Client: The target is a cyanobacterial anti-sigma F factor: MLLQKRDIRTQSDPKALNTVLVWFDQFQELSLPHTIWLQCQLALIEGFTNAVRHAHQGLPENTPIDIEVTISQTTVDIYIWDSGPGFDLMAMLARKLRTTNHDSEGGRGLRIIHLIADQMTYQRMADHRNCLHICKHYQSEA

The starting binder is an antibody Fv: VH: EVQLQQSGPELVQPGASVKISCKTSGYSITAFAMHWVKQSHGKSLEWIGGILPRLGLASYKQSFKDKATLTVDKSSSTAYMELNSLTSEDSAVYYCATSGLKYWGQGTLVTVSA VL: DILLTQSPAILSVSPGERVSFSCRASQSLDFDIHWFQQRINGSPRLLIEYADSLASGIPSRFSGSGSGTDFTLTINSVESEDIADYYCQQNVGKVITFGSGTKLEIK

The two are predicted to dock like this:
């Protein structure tokens, strides 16, 4: 059962993160456990940053990033669309997970999403966008 | 198979303009950004700019903003680069490339006569 | 703009030898470096994506390594068909840049 669905279009600009976070604050009024809320917020931050820094490399600043958040009684689903060429996100994540503790920087965003999400997929869509889908399960206190 | 077929060599006079075409086949031109790259004789590769055909959005390296114009005709599956106010420094081979620089055209030699 | 410095400008080796190409970035790229081969009169050819991922159809004698600012392309056993110029390339942010290149010669 769908409780809420909202979307936002923003640009490939790191400064737009504040706009996305203010927009995401609308979901605080739902009866999500606070821990789930914070984890989903963090996953959204890292997913948006992935679109800006990795997916849109070499693309114009005004390339759009579309975000949809859907909250049901048992799940939070975050969808982030980018216009990049696409890449094998899961293969890159697998490589970063195998990297030892000599890593001083980089790759932490994908690892964070992996730790938080119950499911994460990155797929090329029919409209030639790529969609990062982050799903987090939670138990509603009904 | 993805193919990028560029227009033939150009011999032009200083001050003129040239428009290079890059015809795509084997994929939808809206699937990926199209990039343009300059290579002067005996020198490295220099990115000029890129265009996202799905939305008609282009970005340029600063040094090429007043030199190059990138366009796409979706109906003919062809990308274009126009170079204006040509000088001898513009004499080079120009490439189109797509899918994150995975597929390249054969190059177009532009020679600006003295 | 991110500067990619390749060294040396020319490598001369004998067939069957192991050779390594160096690329150094002016700022950290994480793994976002790519390697290209360009034979005389040819178009650039993608060899390595994301520092260490071999592109489709590229012989296994090619490999890549490194992260951050220092990257290496290696040919484990050089063959005569490997005579070419080799470029590193990055596209972090909005501007794409290439290194100055290293020419491989076979003695």
């Amino acid at each position: 059962m769908l409780l809420q669905k909202r979307d936002i279009r923003t640009q490939s600009d790191p400064k737009a993160l504040n706009t996305v976070l203010v927009w995401f604050d609308q979901f605080q009024e739902l009866s999500l456990p606070h821990t789930i809320w914070l984890q989903c917020q963090l996953a959204l931050i890292e997913g948006f940053t992935n679109a800006v820094r990795h997916a849109h490399q070499g693309l114009p600043e005004n390339t759009p990033i579309d975000i949809e958040v859907t909250i049901s009684q048992t799940t939070v689903d975050i969808y982030i669309w980018d216009s990049g060429p696409g890449f094998d996100l899961m293969a890159m994540l697998a490589r970063k997970l195998r990297t030892t503790n000599h890593d001083s920087e980089g790759g932490r965003g994908l690892r964070i999403i992996h730790l938080i999400a119950d499911q994460m997929t990155y797929q090329r869509m029919a409209d030639h966008r790529n969609c990062l889908h982050i799903c987090k399960h939670y138990q509603s206190e009904a | 198979e993805v193919q990028l077929q560029q227009s033939g060599p150009e011999l032009v006079q200083p001050g003129a303009s040239v428009k290079i075409s890059c015809k795509t086949s084997g994929y939808s031109i809206t699937a990926f950004a199209m990039h343009w790259v300059k290579q002067s004789h005996g020198k490295s590769l220099e990115w000029i700019g890129g265009i996202l055909p799905r939305l008609g959005l282009a970005s340029y390296k600063q040094s090429f903003k007043d030199k190059a114009t990138l366009t796409v005709d979706k109906s003919s599956s062809t990308a274009y680069m126009e170079l204006n106010s040509l000088t001898s420094e513009d004499s080079a081979v120009y490439y189109c490339a797509t899918s994150g620089l995975k597929y390249w055209g054969q190059g177009t030699l532009v020679t600006v006569s003295a | 703009d991110i500067l990619l410095t390749q060294s040396p400008a020319i490598l001369s080796v004998s067939p069957g030898e192991r050779v390594s190409f160096s690329c150094r970035a002016s700022q950290s790229l994480d793994f976002d470096i790519h390697w290209f081969q360009q034979r005389i009169n040819g178009s650039p050819r993608l060899l390595i994506e994301y520092a260490d991922s071999l592109a489709s159809g590229i012989p296994s004698r090619f490999s890549g390594s490194g992260s951050g600012t220092d990257f290496t392309l290696t040919i484990n056993s050089v063959e005569s068909e490997d005579i070419a110029d080799y470029y590193c390339q990055q596209n972090v942010g909005k501007v794409i840049t290439f290194g100055s290149g290293t020419k491989l010669e076979i003695k």

How does it sit?

Consultant: The heavy chain covers target Pro60, Ser83, Pro85 and Arg124, while the light chain meets target His54, Gln57, Arg95 and Lys96. Structures and binding changes alike are computed predictions, not measurements. Numbering is sequential along each chain; residues labelled heavy or light are the binder's, and the rest are the target's.

Client: Heavy Phe32 rests against Pro85 and Arg124. Does the F32Y variant weaken or strengthen the association?

Consultant: It is predicted to do neither. Tyrosine keeps both contacts, and its hydroxyl apparently adds little.

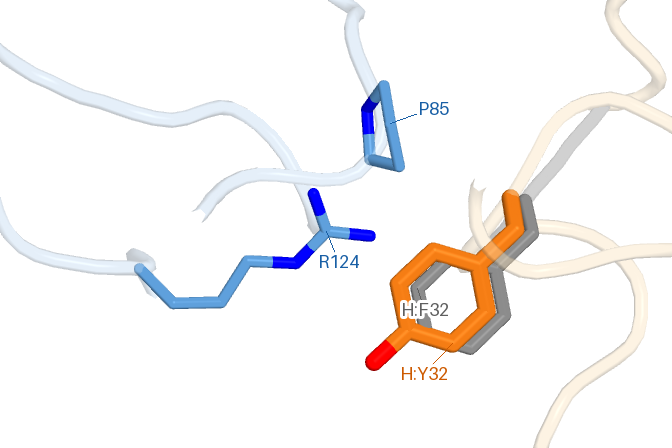
Heavy F32Y beside Pro85 and Arg124, with the old side chain gray, the new one orange and target residues blue. Dashes in these pictures mark polar contacts in a single prediction; the discussion ignores those that don't recur across predictions.

Client: Light Gly93 forms a backbone-to-backbone hydrogen bond with Gly58. Does G93R weaken the interaction?

Consultant: No, the modelled interaction is essentially unaffected. Arginine only grazes His56, Gln57 and Gly58, and the lost bond seems dispensable.

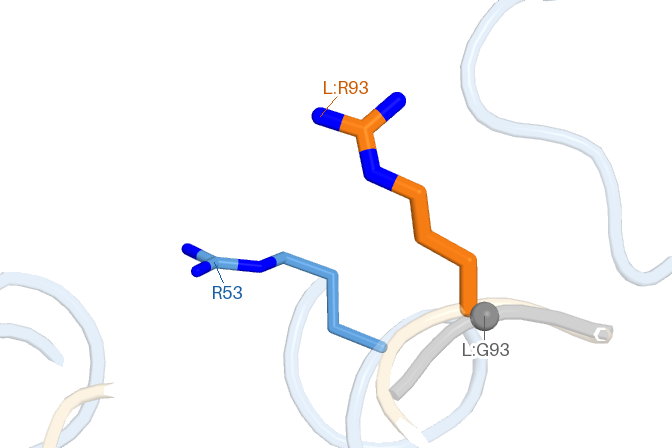
Light G93R with target Arg53.

Client: If the binder carried heavy F32S, removing the ring against Pro85 and Arg124, would binding get stronger?

Consultant: No, it would be expected to weaken instead. No reliable pose emerges, but since tyrosine is tolerated, serine is probably too small to cover the proline ring and arginine side chain.

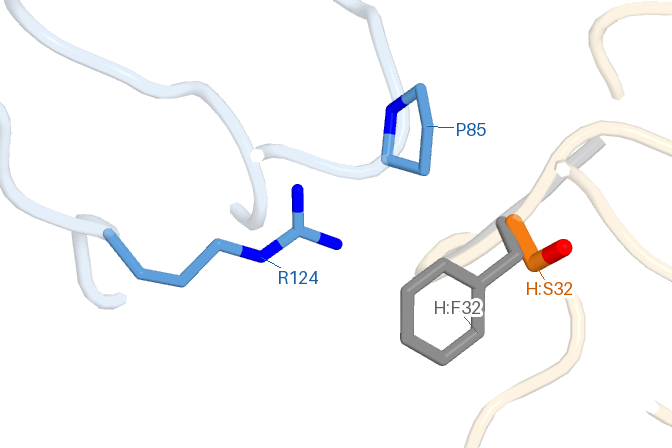
Heavy F32S with target Pro85 and Arg124.

Client: Back at the glycine bonded to Gly58, does light G93S weaken or strengthen the association?

Consultant: Neither, by prediction. Serine merely brushes Gly58. Neither a small nor a long side chain seems to find a useful partner here.

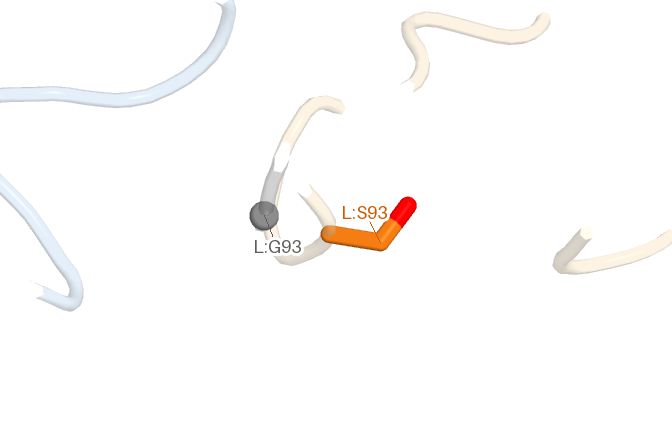
Light G93S, with no target residue near enough to draw.

Client: Heavy Thr30 hydrogen-bonds to His128; heavy Arg54 bonds to Ser83 and lies against the like-charged Arg129. Does T30S with R54G weaken the interaction?

Consultant: Yes, it weakens the predicted interaction, and the pose is uncertain. Losing arginine's contacts may outweigh any relief from repulsion, though neither substitution is isolated.

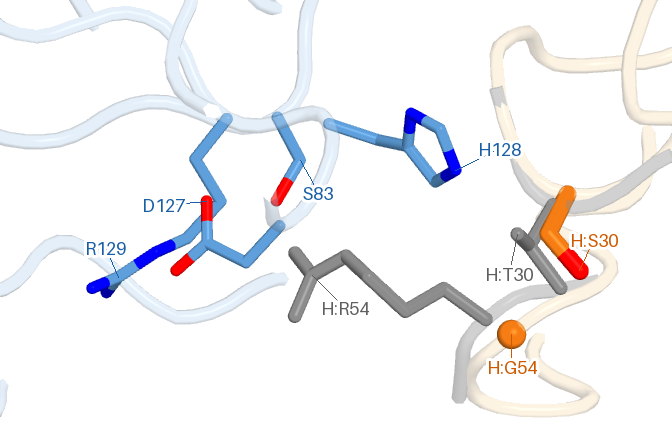
Heavy T30S and R54G with target Ser83, Asp127, His128 and Arg129.

Client: Light Asp30 forms a salt bridge with Lys96 and bonds to the Gly107 backbone; light Phe31 leans on Arg95 and Lys96. With D30L and F31T, would binding get stronger?

Consultant: No, predicted binding falls sharply. The new contacts are unresolved, but removing a charge pair and aromatic packing together plausibly undermines this loop's hold.

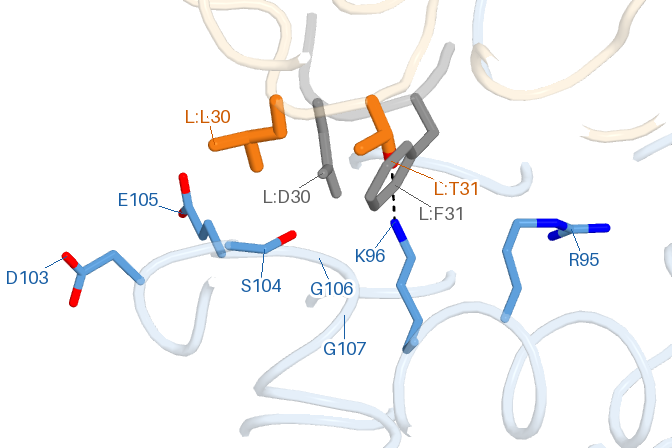
Light D30L and F31T near target Arg95, Lys96 and Gly107.

Client: Heavy Leu52 contacts Ser83, and heavy Ser99 just reaches Pro85. Does L52K with S99G weaken or strengthen the association?

Consultant: It greatly weakens the computed association, leaving no dependable pose. Burying lysine's charge could be costly, or glycine could loosen its loop; the two cannot be separated.

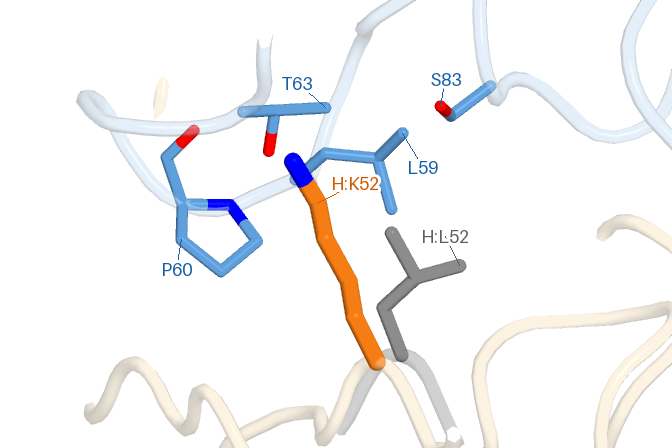
Heavy L52K laid onto the earlier design's pose, with target Leu59, Pro60, Thr63 and Ser83.

Client: Does light D30Y alone, replacing the aspartate that holds Lys96 and Gly107, weaken the interaction?

Consultant: Yes, the prediction is weaker. Tyrosine cannot be placed with confidence, but a bulky neutral ring likely substitutes poorly for a compact carboxylate. The starting design remains the running best.

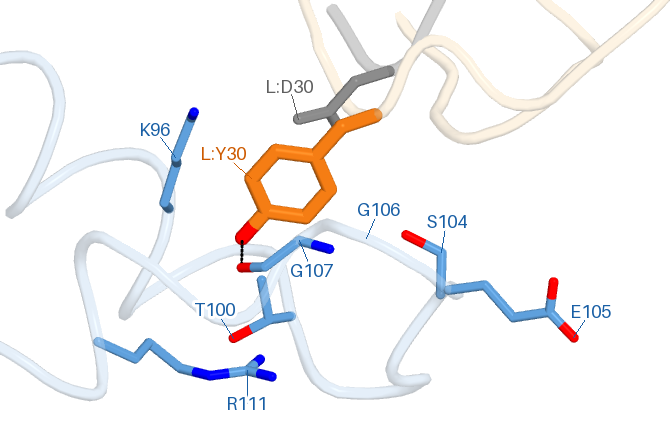
Light D30Y near target Lys96, Gly107 and Arg111.

Client: Heavy Ser99 skims Pro85, and light Ser53 has no consistent contact. With heavy S99Q and light S53L, would binding get stronger?

Consultant: Yes, it is predicted to get stronger, and both enter the running best. Heavy Gln99 still only skims Pro85, and light Leu53 hardly reaches Ala91. These contacts explain neither the gain nor which substitution supplies it.

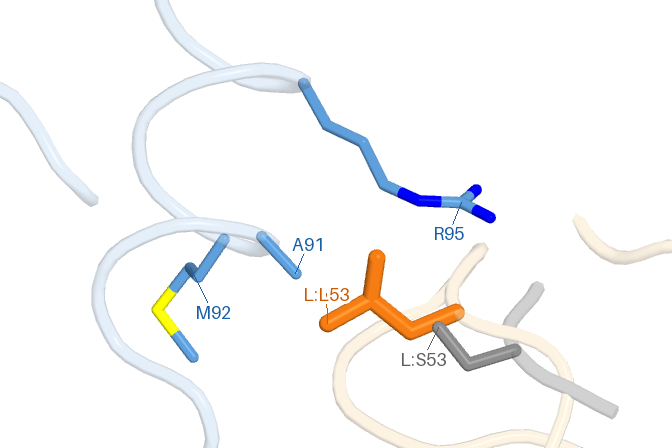
Light S53L with target Ala91, Met92 and Arg95.

Client: Light Val92 has no lasting target contact. Does V92E weaken or strengthen the association?

Consultant: It strengthens the modelled association greatly and joins the running best. Glutamate forms a salt bridge with Arg53 and rests on His54, so pairing with that positive charge is the likely reason. Heavy Leu52 and heavy Leu57 also gain packing, while light Gly93 loses its Gly58 bond.

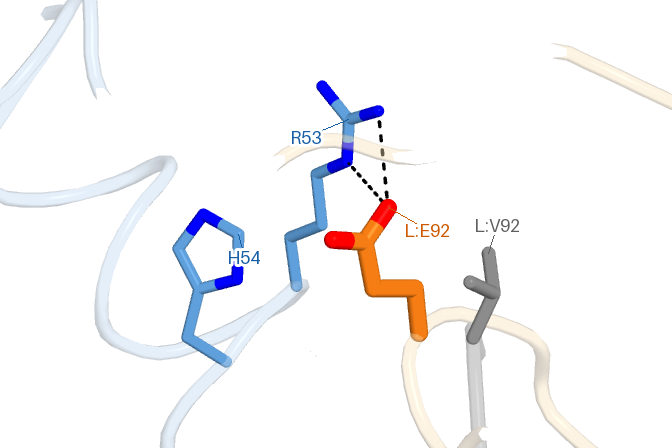
Light V92E with target Arg53 and His54.

Client: Light Tyr50 sits against Phe87, and light Glu92 now engages Arg53 and His54. Does Y50R with E92A weaken the interaction?

Consultant: Yes, the predicted loss is large, so neither is kept. Light Arg50 contacts Met92 and makes a backbone hydrogen bond with Arg95; light Ala92 scarcely meets Arg53 and Gln57. Hydrogen bonds appear elsewhere, but some heavy-chain packing disappears. Losing the salt bridge probably hurts, and losing the aromatic contact may too.

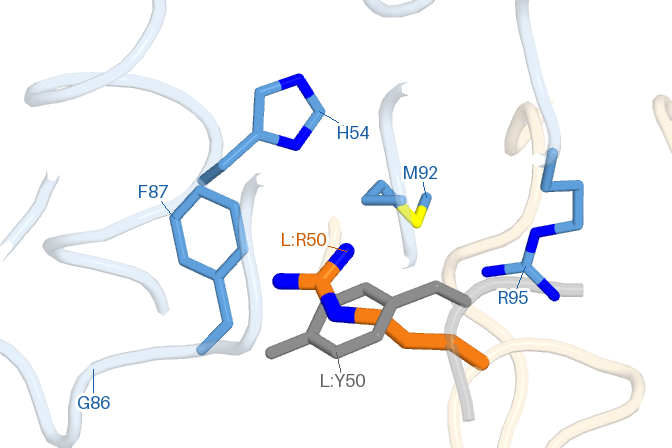
Light Y50R near target Phe87, Met92 and Arg95.

Client: In the running best, light Asp30 bonds to His54 and the Gly107 backbone and touches Gly106. With D30Q, would binding get stronger?

Consultant: No, it would be expected to weaken, so aspartate stays. Glutamine keeps the His54 bond and reaches Arg53, but loses Gly106 and Gly107. As with tyrosine, this suggests that the glycine-rich target loop prefers a short acidic side chain.

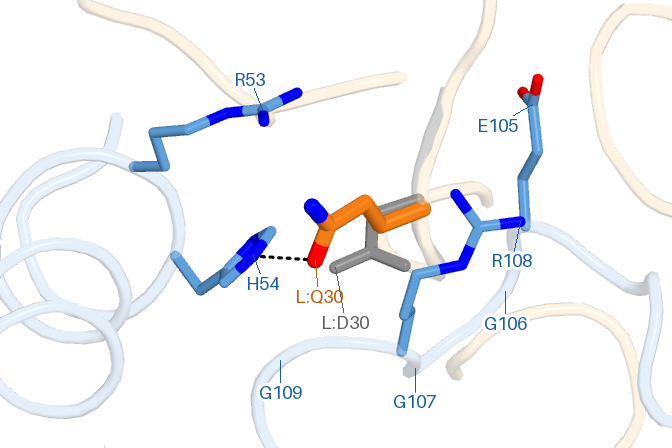
Light D30Q near target Arg53, His54, Gly106 and Gly107.

Client: Light Asn91 lies against Gln57 and hydrogen-bonds to it. Does N91G weaken or strengthen the association?

Consultant: It strengthens the predicted association and is carried forward. Glycine hardly contacts Gln57, but light Asp32 now bonds to and rests on that residue, and light Lys94 gains a backbone bond with Gly58. Some packing is lost elsewhere, yet removing the side chain may let its neighbours settle better.

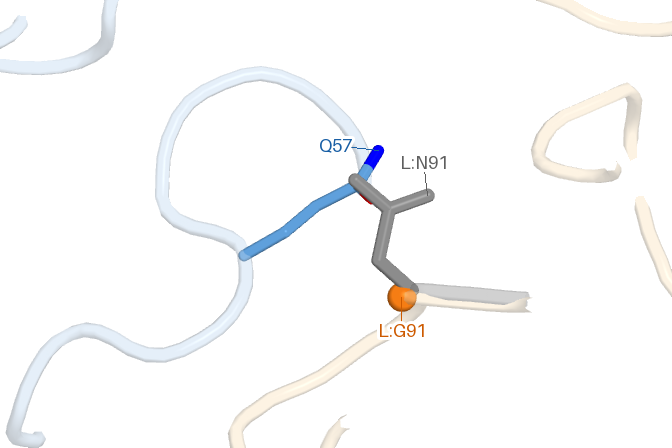
Light N91G with target Gln57.

Client: Heavy Ala33 grazes Leu59, and light Phe31 now nestles among His54, Met92, Gly107 and Leu110. Does heavy A33G with light F31W weaken the interaction?

Consultant: Yes, the computed interaction weakens, and both are dropped. Heavy Gly33 has no stable contact. Light Trp31 keeps those partners and adds Phe87, but light Lys94 loses its bonds to Ser12 and Gly58. The larger ring may shift the fit, though the glycine could also be responsible.

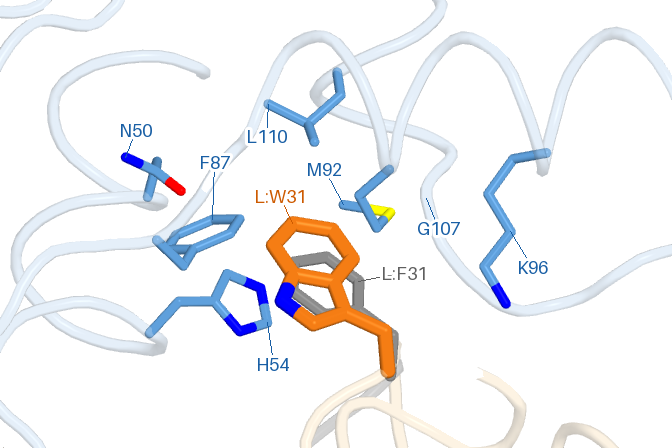
Light F31W near target His54, Phe87, Met92, Gly107 and Leu110.

Client: Which design is best overall?

Consultant: The one with heavy S99Q and light S53L, N91G and V92E, predicted to bind far better than the start: VH: EVQLQQSGPELVQPGASVKISCKTSGYSITAFAMHWVKQSHGKSLEWIGGILPRLGLASYKQSFKDKATLTVDKSSSTAYMELNSLTSEDSAVYYCATQGLKYWGQGTLVTVSA VL: DILLTQSPAILSVSPGERVSFSCRASQSLDFDIHWFQQRINGSPRLLIEYADLLASGIPSRFSGSGSGTDFTLTINSVESEDIADYYCQQGEGKVITFGSGTKLEIK

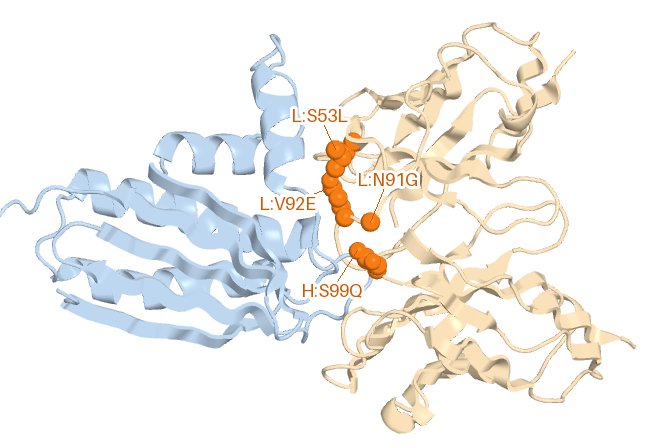
The whole final complex, target pale blue and binder pale orange, with side chains that differ from the start as orange spheres.

Client: What does this target want from a binder?

Consultant: The predictions favor an acidic light-chain surface: light Glu92 for Arg53, and the short light Asp30 for His54 and Gly107. Light Asp32 bonds to His54 and Gln57, and light Asp52 pairs with Arg95 and Lys96, though neither is varied. Glycine is favored at light 91, and an aromatic ring at heavy 32 against Pro85 and Arg124. Light 93 is tolerant, while heavy Gln99 and light Leu53 are supported only as a pair.

They argue against serine at heavy 32 and larger neutral residues at light 30. Keeping the rings of light Phe31 and light Tyr50, along with heavy Leu52 and heavy Arg54, also looks prudent, although that evidence comes only from paired substitutions.